Tuning a nanobody against a phage gp6-like connector protein

The target is the phage gp6-like head-tail connector protein from Weissella: MEYKELSEPTDALALLKMLKKRLHIFHDEEDEMLKDILDASVEVVTQFTGVTNLENATYRNLILTRAMYVFNDQAEFFFENYRTEINDLALMDGGEHVAEQKTANA

The starting nanobody, numbered sequentially like the target, is: QVQLQESGGGLVQAGGSLRLSCAASGQTSSIKTMGWFRQAPGKEREFVALIILRLGSTYYADSVQGRFTISRDNAETTVYLQMNSLKPEDTAVYYCAAAKRIVPTSEGDFDYWGQGTQVTVSS

Here is the predicted structure of the unmutated complex.
Amino acid sequence: MEYKELSEPTDALALLKMLKKRLHIFHDEEDEMLKDILDASVEVVTQFTGVTNLENATYRNLILTRAMYVFNDQAEFFFENYRTEINDLALMDGGEHVAEQKTANA
Amino acid sequence: QVQLQESGGGLVQAGGSLRLSCAASGQTSSIKTMGWFRQAPGKEREFVALIILRLGSTYYADSVQGRFTISRDNAETTVYLQMNSLKPEDTAVYYCAAAKRIVPTSEGDFDYWGQGTQVTVSS
Repeated sequence: MEYKELSEPTDALALLKMLKKRLHIFHDEEDEMLKDILDASVEVVTQFTGVTNLENATYRNLILTRAMYVFNDQAEFFFENYRTEINDLALMDGGEHVAEQKTANA
Repeated sequence: QVQLQESGGGLVQAGGSLRLSCAASGQTSSIKTMGWFRQAPGKEREFVALIILRLGSTYYADSVQGRFTISRDNAETTVYLQMNSLKPEDTAVYYCAAAKRIVPTSEGDFDYWGQGTQVTVSS
């Protein structure tokens, strides 16, 4: 692989590497699509939970899981399948975000 | 497009501190992550620090962890690099960079680059 990685990526910056491992993708040809899916998944999970800290393992796992659902064309099932994890995380770090989603969209 | 302007470089004695600034102008709403890279003479450009603007999350190269702090001005698209406990090996041209991606994984994910500012740390 001949690209300039950030010289000392953290686990948080390794999201693309982690996603590819979960999807069993060993090449770089889909990297731009996967990065787009990851960016969108960060936005969605942040909106659902109010969490912004990539060092939080549950938050990071929800992002990766949502990206996998999108990659497999099953995005509509993500919230129902992970509702408990999403709600538990939101109550610990950002409980009012779940209750006031209309305000976030205004 | 986006223009990045660094400032704050200069000459400082070892053990001293310096604060760099990078102001973004133009279509700044497209910028999701900002960071700093540096290049010493005869060496490859290397990552120093970044901040993901939406998240406030910061990341540092091991060589600067604990000594450098990246931060941003919430009101404007401006980032700062506070450099403490400076060493002669920190001498380099420091470049501000910006990415349209939330989580860049490589130097190639940074879309915009400043002209650089010289930092020189004397013994």

Nothing here is measured in a lab: structures and outcomes alike are computed predictions.

1. Against the starting design, V103->I with G108->E computes as flat for binding. Both sit in CDR3, the binder's third binding loop. Residue 103 keeps target L15, trades L13 for V42 and adds a backbone hydrogen bond to D39. E108 reaches target Y3, where glycine had no steady partner. Neither change is kept.

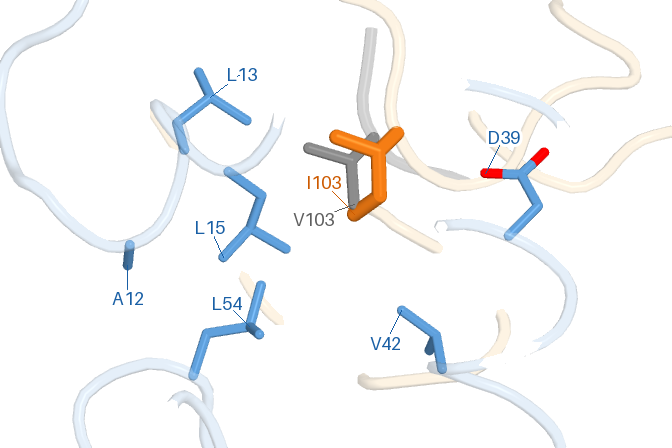
V103->I near target L13, L15, D39 and V42, with the old side chain gray, the new one orange and target residues blue. Only one of the repeated predictions is pictured each time, with dashes for its possible hydrogen bonds; the text follows the consensus of the predictions, so the two can differ.

2. The CDR3 trio R101->D, P104->F and S106->N is worth a look, because it sharply impairs predicted binding and is dropped. The binder cannot be placed reliably, so its new contacts are unknown. R101 had formed salt bridges with target E32, D36 and D39, which would plausibly repel an aspartate, though the other changes may contribute.

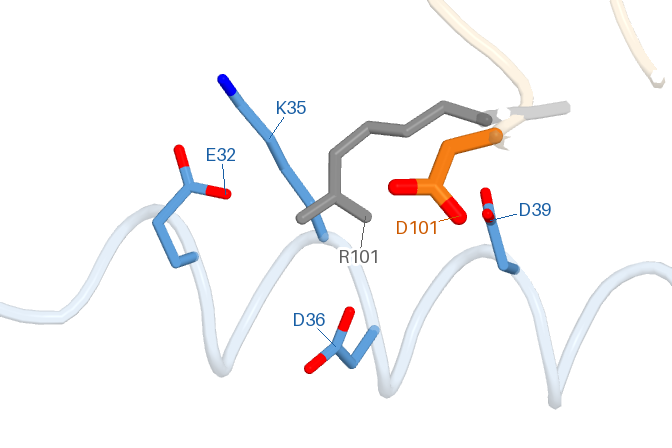
R101->D, laid onto the earlier pose, beside target E32, K35, D36 and D39.

3. With R54->S in CDR2, modelled engagement of the target intensifies, making this the best design so far. Serine gives up arginine's salt bridge to target E43 and finds no steady partner. However, the binder shifts, bringing its S57 against target N53 and its Y59 against target L54, with a hydrogen bond to that backbone. The gain may come from this repositioning.

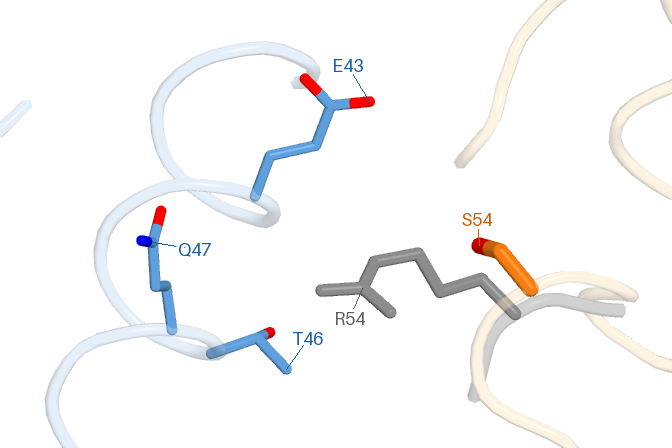
R54->S beside target E43, T46 and Q47.

4. Carrying G56->D in CDR2 with V103->F and T105->S in CDR3, the binder is expected to attach far less firmly. D56, like glycine, makes no lasting contact. F103 gains target V42 but loses the backbone bond to D39, while S105 swaps target L16 for a hydrogen bond to K35. The pose moves, and no single change can be blamed.

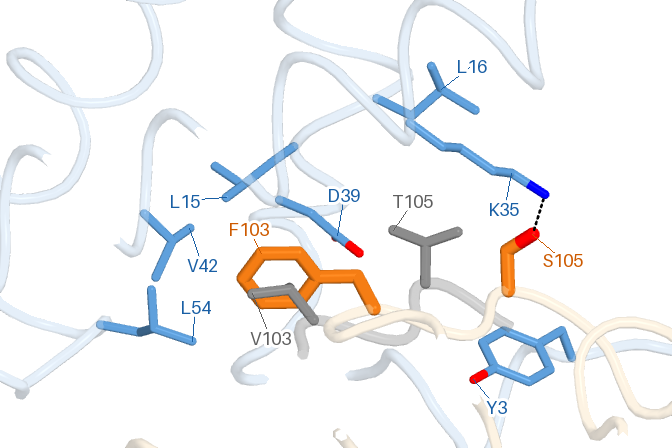
V103->F and T105->S near target L15, L16, K35, D39 and V42.

5. The V103->I variant is predicted to bind about as tightly as the best design so far. The slightly larger side chain exchanges target L54 for V42, keeping L15 and the backbone bond to D39. It looks like an even hydrophobic trade, and valine stays.

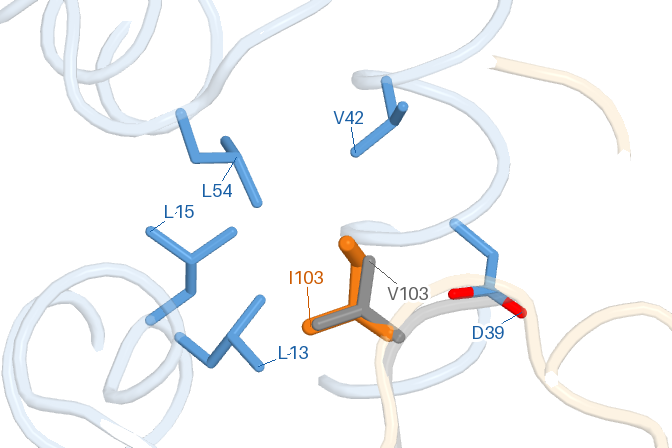
V103->I among target L15, D39, V42 and L54.

6. The computed effect of G108->E is engagement comparable to the best design so far. Glycine has no steady contact and glutamate only grazes target Y3, apparently too little to matter. The change is left behind.

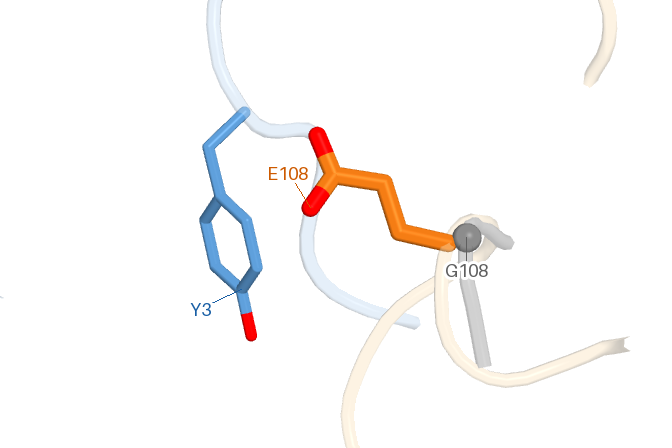
G108->E beside target Y3.

7. Compared with the best design so far, G108->L computes as neutral for binding. Leucine gains a contact with target M1, but chain ends are often mobile and may offer little grip. Glycine remains.

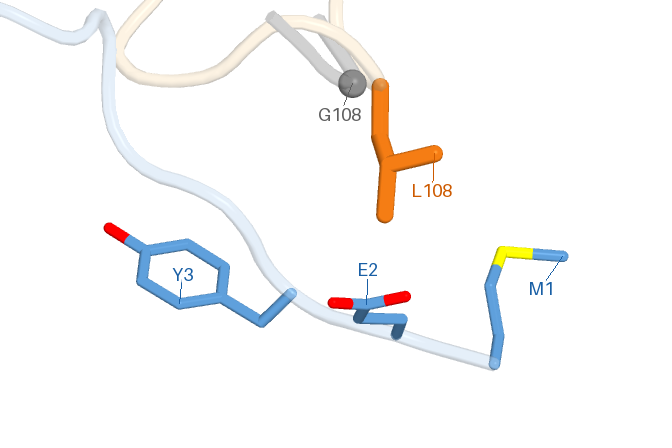
G108->L near target M1, E2 and Y3.

8. Together, Y59->M in CDR2 with I102->T and D109->Q in CDR3 greatly impair predicted binding. In a shifted pose, M59 touches more target residues but loses the hydrogen bond to target L54's backbone. T102 loses its backbone bond to target D39 and its contact with E43, and Q109 gives up the salt bridge to target K35. Any of these losses could matter.

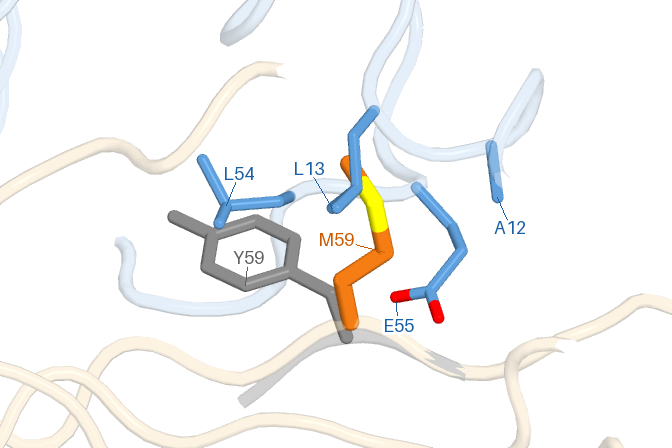
Y59->M near target A12, L13, L54 and E55, with the old binder laid onto the new pose.

9. With E107->I in CDR3, modelled engagement persists essentially unchanged. Glutamate holds nothing steadily, and isoleucine merely brushes target K4 and S7. The position seems peripheral in this pose, and the change is not kept.

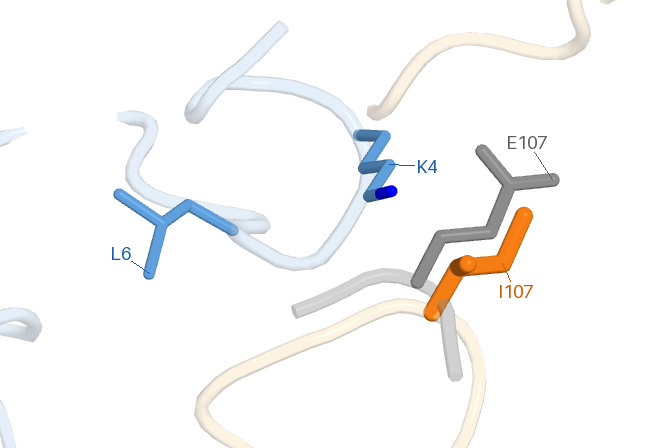
E107->I near target K4 and L6.

10. Carrying I102->Y, the binder is predicted to hold the target much less firmly. Tyrosine retains isoleucine's contacts with target D39 and E43, adding V42 and a hydrogen bond to E43. Yet the binder moves, its S57 leaving target T52 and N53 and its Y59 leaving target L13. The ring may be too bulky to fit without disturbing CDR2.

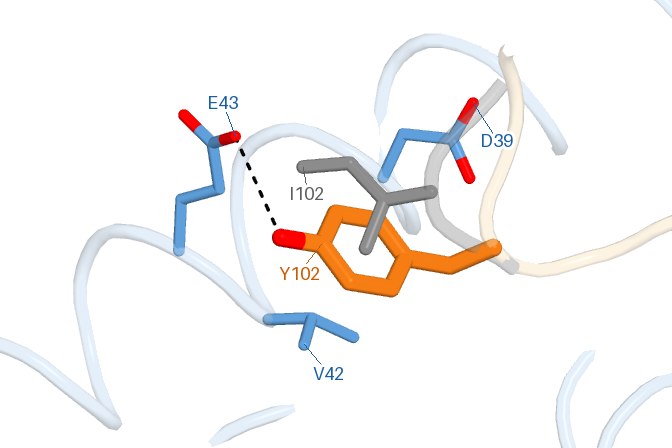
I102->Y beside target D39, V42 and E43.

11. The S106->K variant is expected to bind less tightly than the best design so far. Serine has no steady partner, whereas lysine puts a positive charge near target K35. Repulsion may explain the accompanying shift, in which binder Y59 loses its hydrogen bond to target L54. The design with only R54->S still stands.

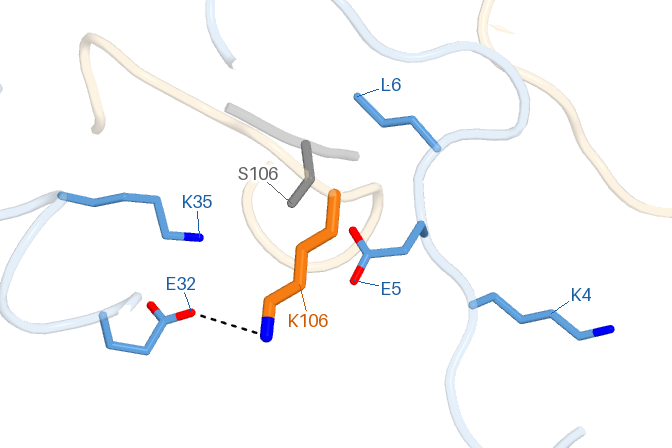
S106->K near target K4, E5, L6, E32 and K35.

12. The computed effect of V103->I with P104->A is improved engagement, and both are carried forward. The binder resettles, moving residue 103 from target L15 and L54 to A12, K35, L38 and D39, with its backbone bond intact. A104, like proline, makes only glancing contact, while binder K32 gains a salt bridge to target E43. Since V103->I alone is neutral, removing the rigid proline probably helps the loop adjust, alone or together with isoleucine.

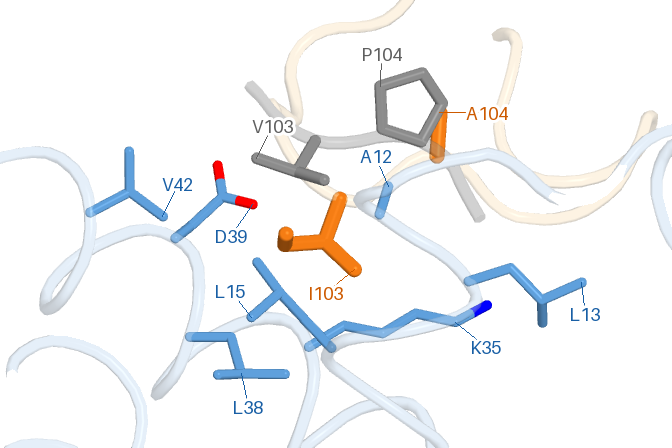
V103->I and P104->A among target A12, L15, K35, L38 and D39.

13. Against this new best design, D109->M computes as strongly negative for binding. Methionine still lies against target K35 but cannot form aspartate's salt bridge. That pairing appears to be worth much more than relief from the like charge of nearby target E32, and aspartate stays.

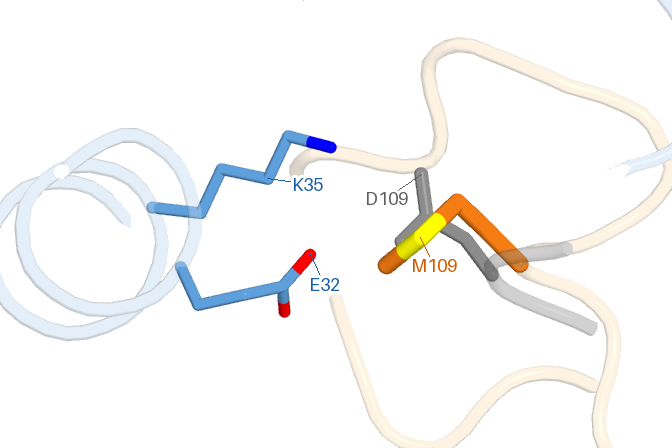
D109->M beside target E32 and K35.

14. The pair I103->L and E107->R weakens predicted binding and is set aside. Leucine keeps target L38 and picks up L15 and V42, but loses A12, K35 and the backbone bond to D39. R107 loses glutamate's faint contacts with target K4 and L6. Leucine's different branching may unseat the loop, although the two changes cannot be separated.

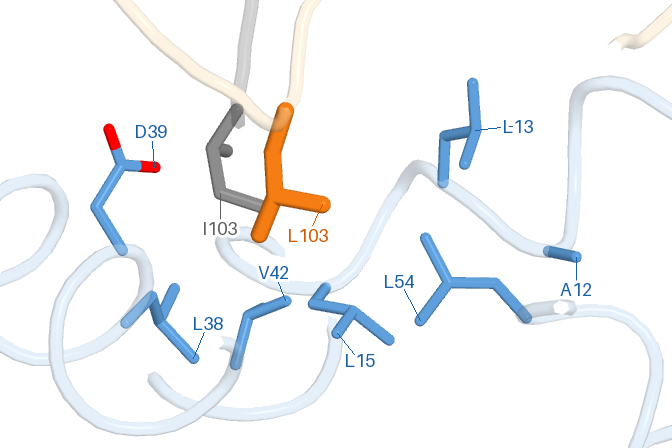
I103->L among target A12, L15, L38, D39 and V42.

15. With I103->F and S106->T, modelled engagement holds roughly steady. Phenylalanine preserves isoleucine's contacts, including the backbone bond to target D39, and adds L15 and V42. T106 settles against target Y3, K4 and E5, which serine only skims. The extra contact brings no evident gain, and neither change is kept.

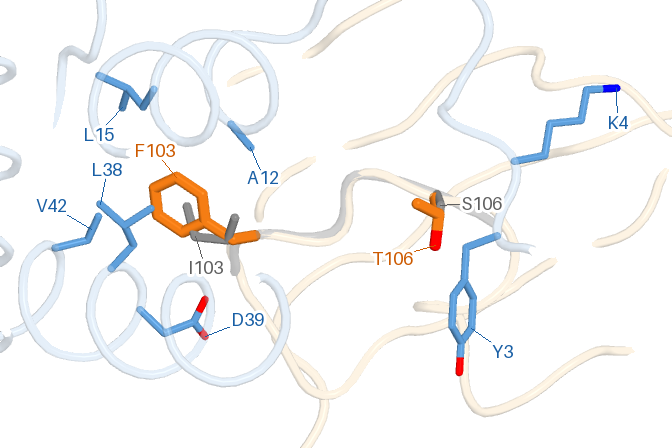
I103->F and S106->T near target Y3, K4, L15, D39 and V42.

16. Carrying L55->N, S57->N and Y59->L in CDR2, the binder is expected to attach far more weakly. N55 keeps target T52 but loses the hydrophobic V42 and L54, although N57 now leans on L54. L59 cannot make tyrosine's hydrogen bond to target D11. Both losses are plausible causes, and all three changes are discarded.

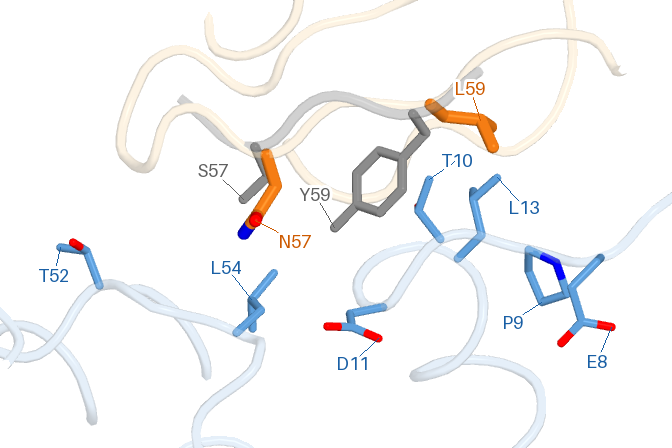
Y59->L and S57->N near target T10, D11, L13, T52 and L54.

17. The variant with Y59->N, S106->N and G108->P is predicted to bind more tightly than the best design so far, and replaces it. N59 keeps tyrosine's contacts with target T10 and D11 and adds a hydrogen bond to D11's backbone, while binder S57 also bonds to D11. N106 stays marginal, and P108 rests on target Y3, which glycine only grazed. The richer hydrogen bonding may help, but the credit belongs to the set.

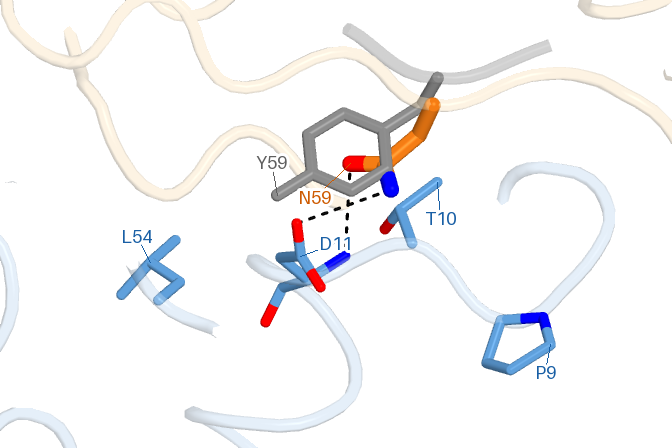
Y59->N beside target P9, T10, D11 and L54.

The best design overall carries R54->S, Y59->N, V103->I, P104->A, S106->N and G108->P. It has a confidently modelled interface and far better predicted binding than the start: QVQLQESGGGLVQAGGSLRLSCAASGQTSSIKTMGWFRQAPGKEREFVALIILSLGSTNYADSVQGRFTISRDNAETTVYLQMNSLKPEDTAVYYCAAAKRIIATNEPDFDYWGQGTQVTVSS

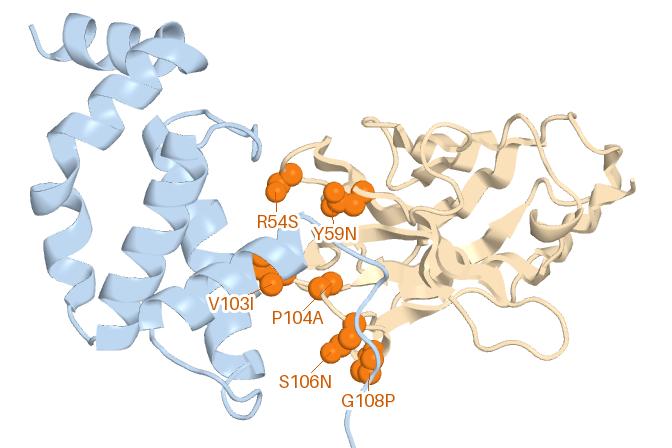
The final complex, with the target pale blue, the binder pale orange and side chains that differ from the start as orange spheres.

So what does this target want? The predictions favor a CDR3 that matches both the charged and the hydrophobic parts of the target's helical surface. Binder R101 pairs with target E32 and D36, and binder D109 with target K35, the charge pair with the clearest support. Isoleucine suits binder position 102, while 103 accepts several hydrophobic side chains, faring best when its backbone bonds to target D39. A small residue at 104 seems to help alongside I103.

Around that core, the favored design has hydrophobic L55 against target V42 and L54, and polar S57 and N59 bonding to target D11. Serine does better than arginine at binder position 54. Binder K32 pairs with target E43, while binder F37, F47 and F110 surround target L6, whose backbone bonds to binder T105.

The predictions argue against removing the binder's acid at 109, putting tyrosine at 102 or placing lysine at 106. Less certainly, since these come in combinations, they also disfavor reversing the charge at 101, making 55 polar or removing side-chain hydrogen bonding at 59. Extra contacts alone are a poor guide, so judge each change by how the whole binder settles around it.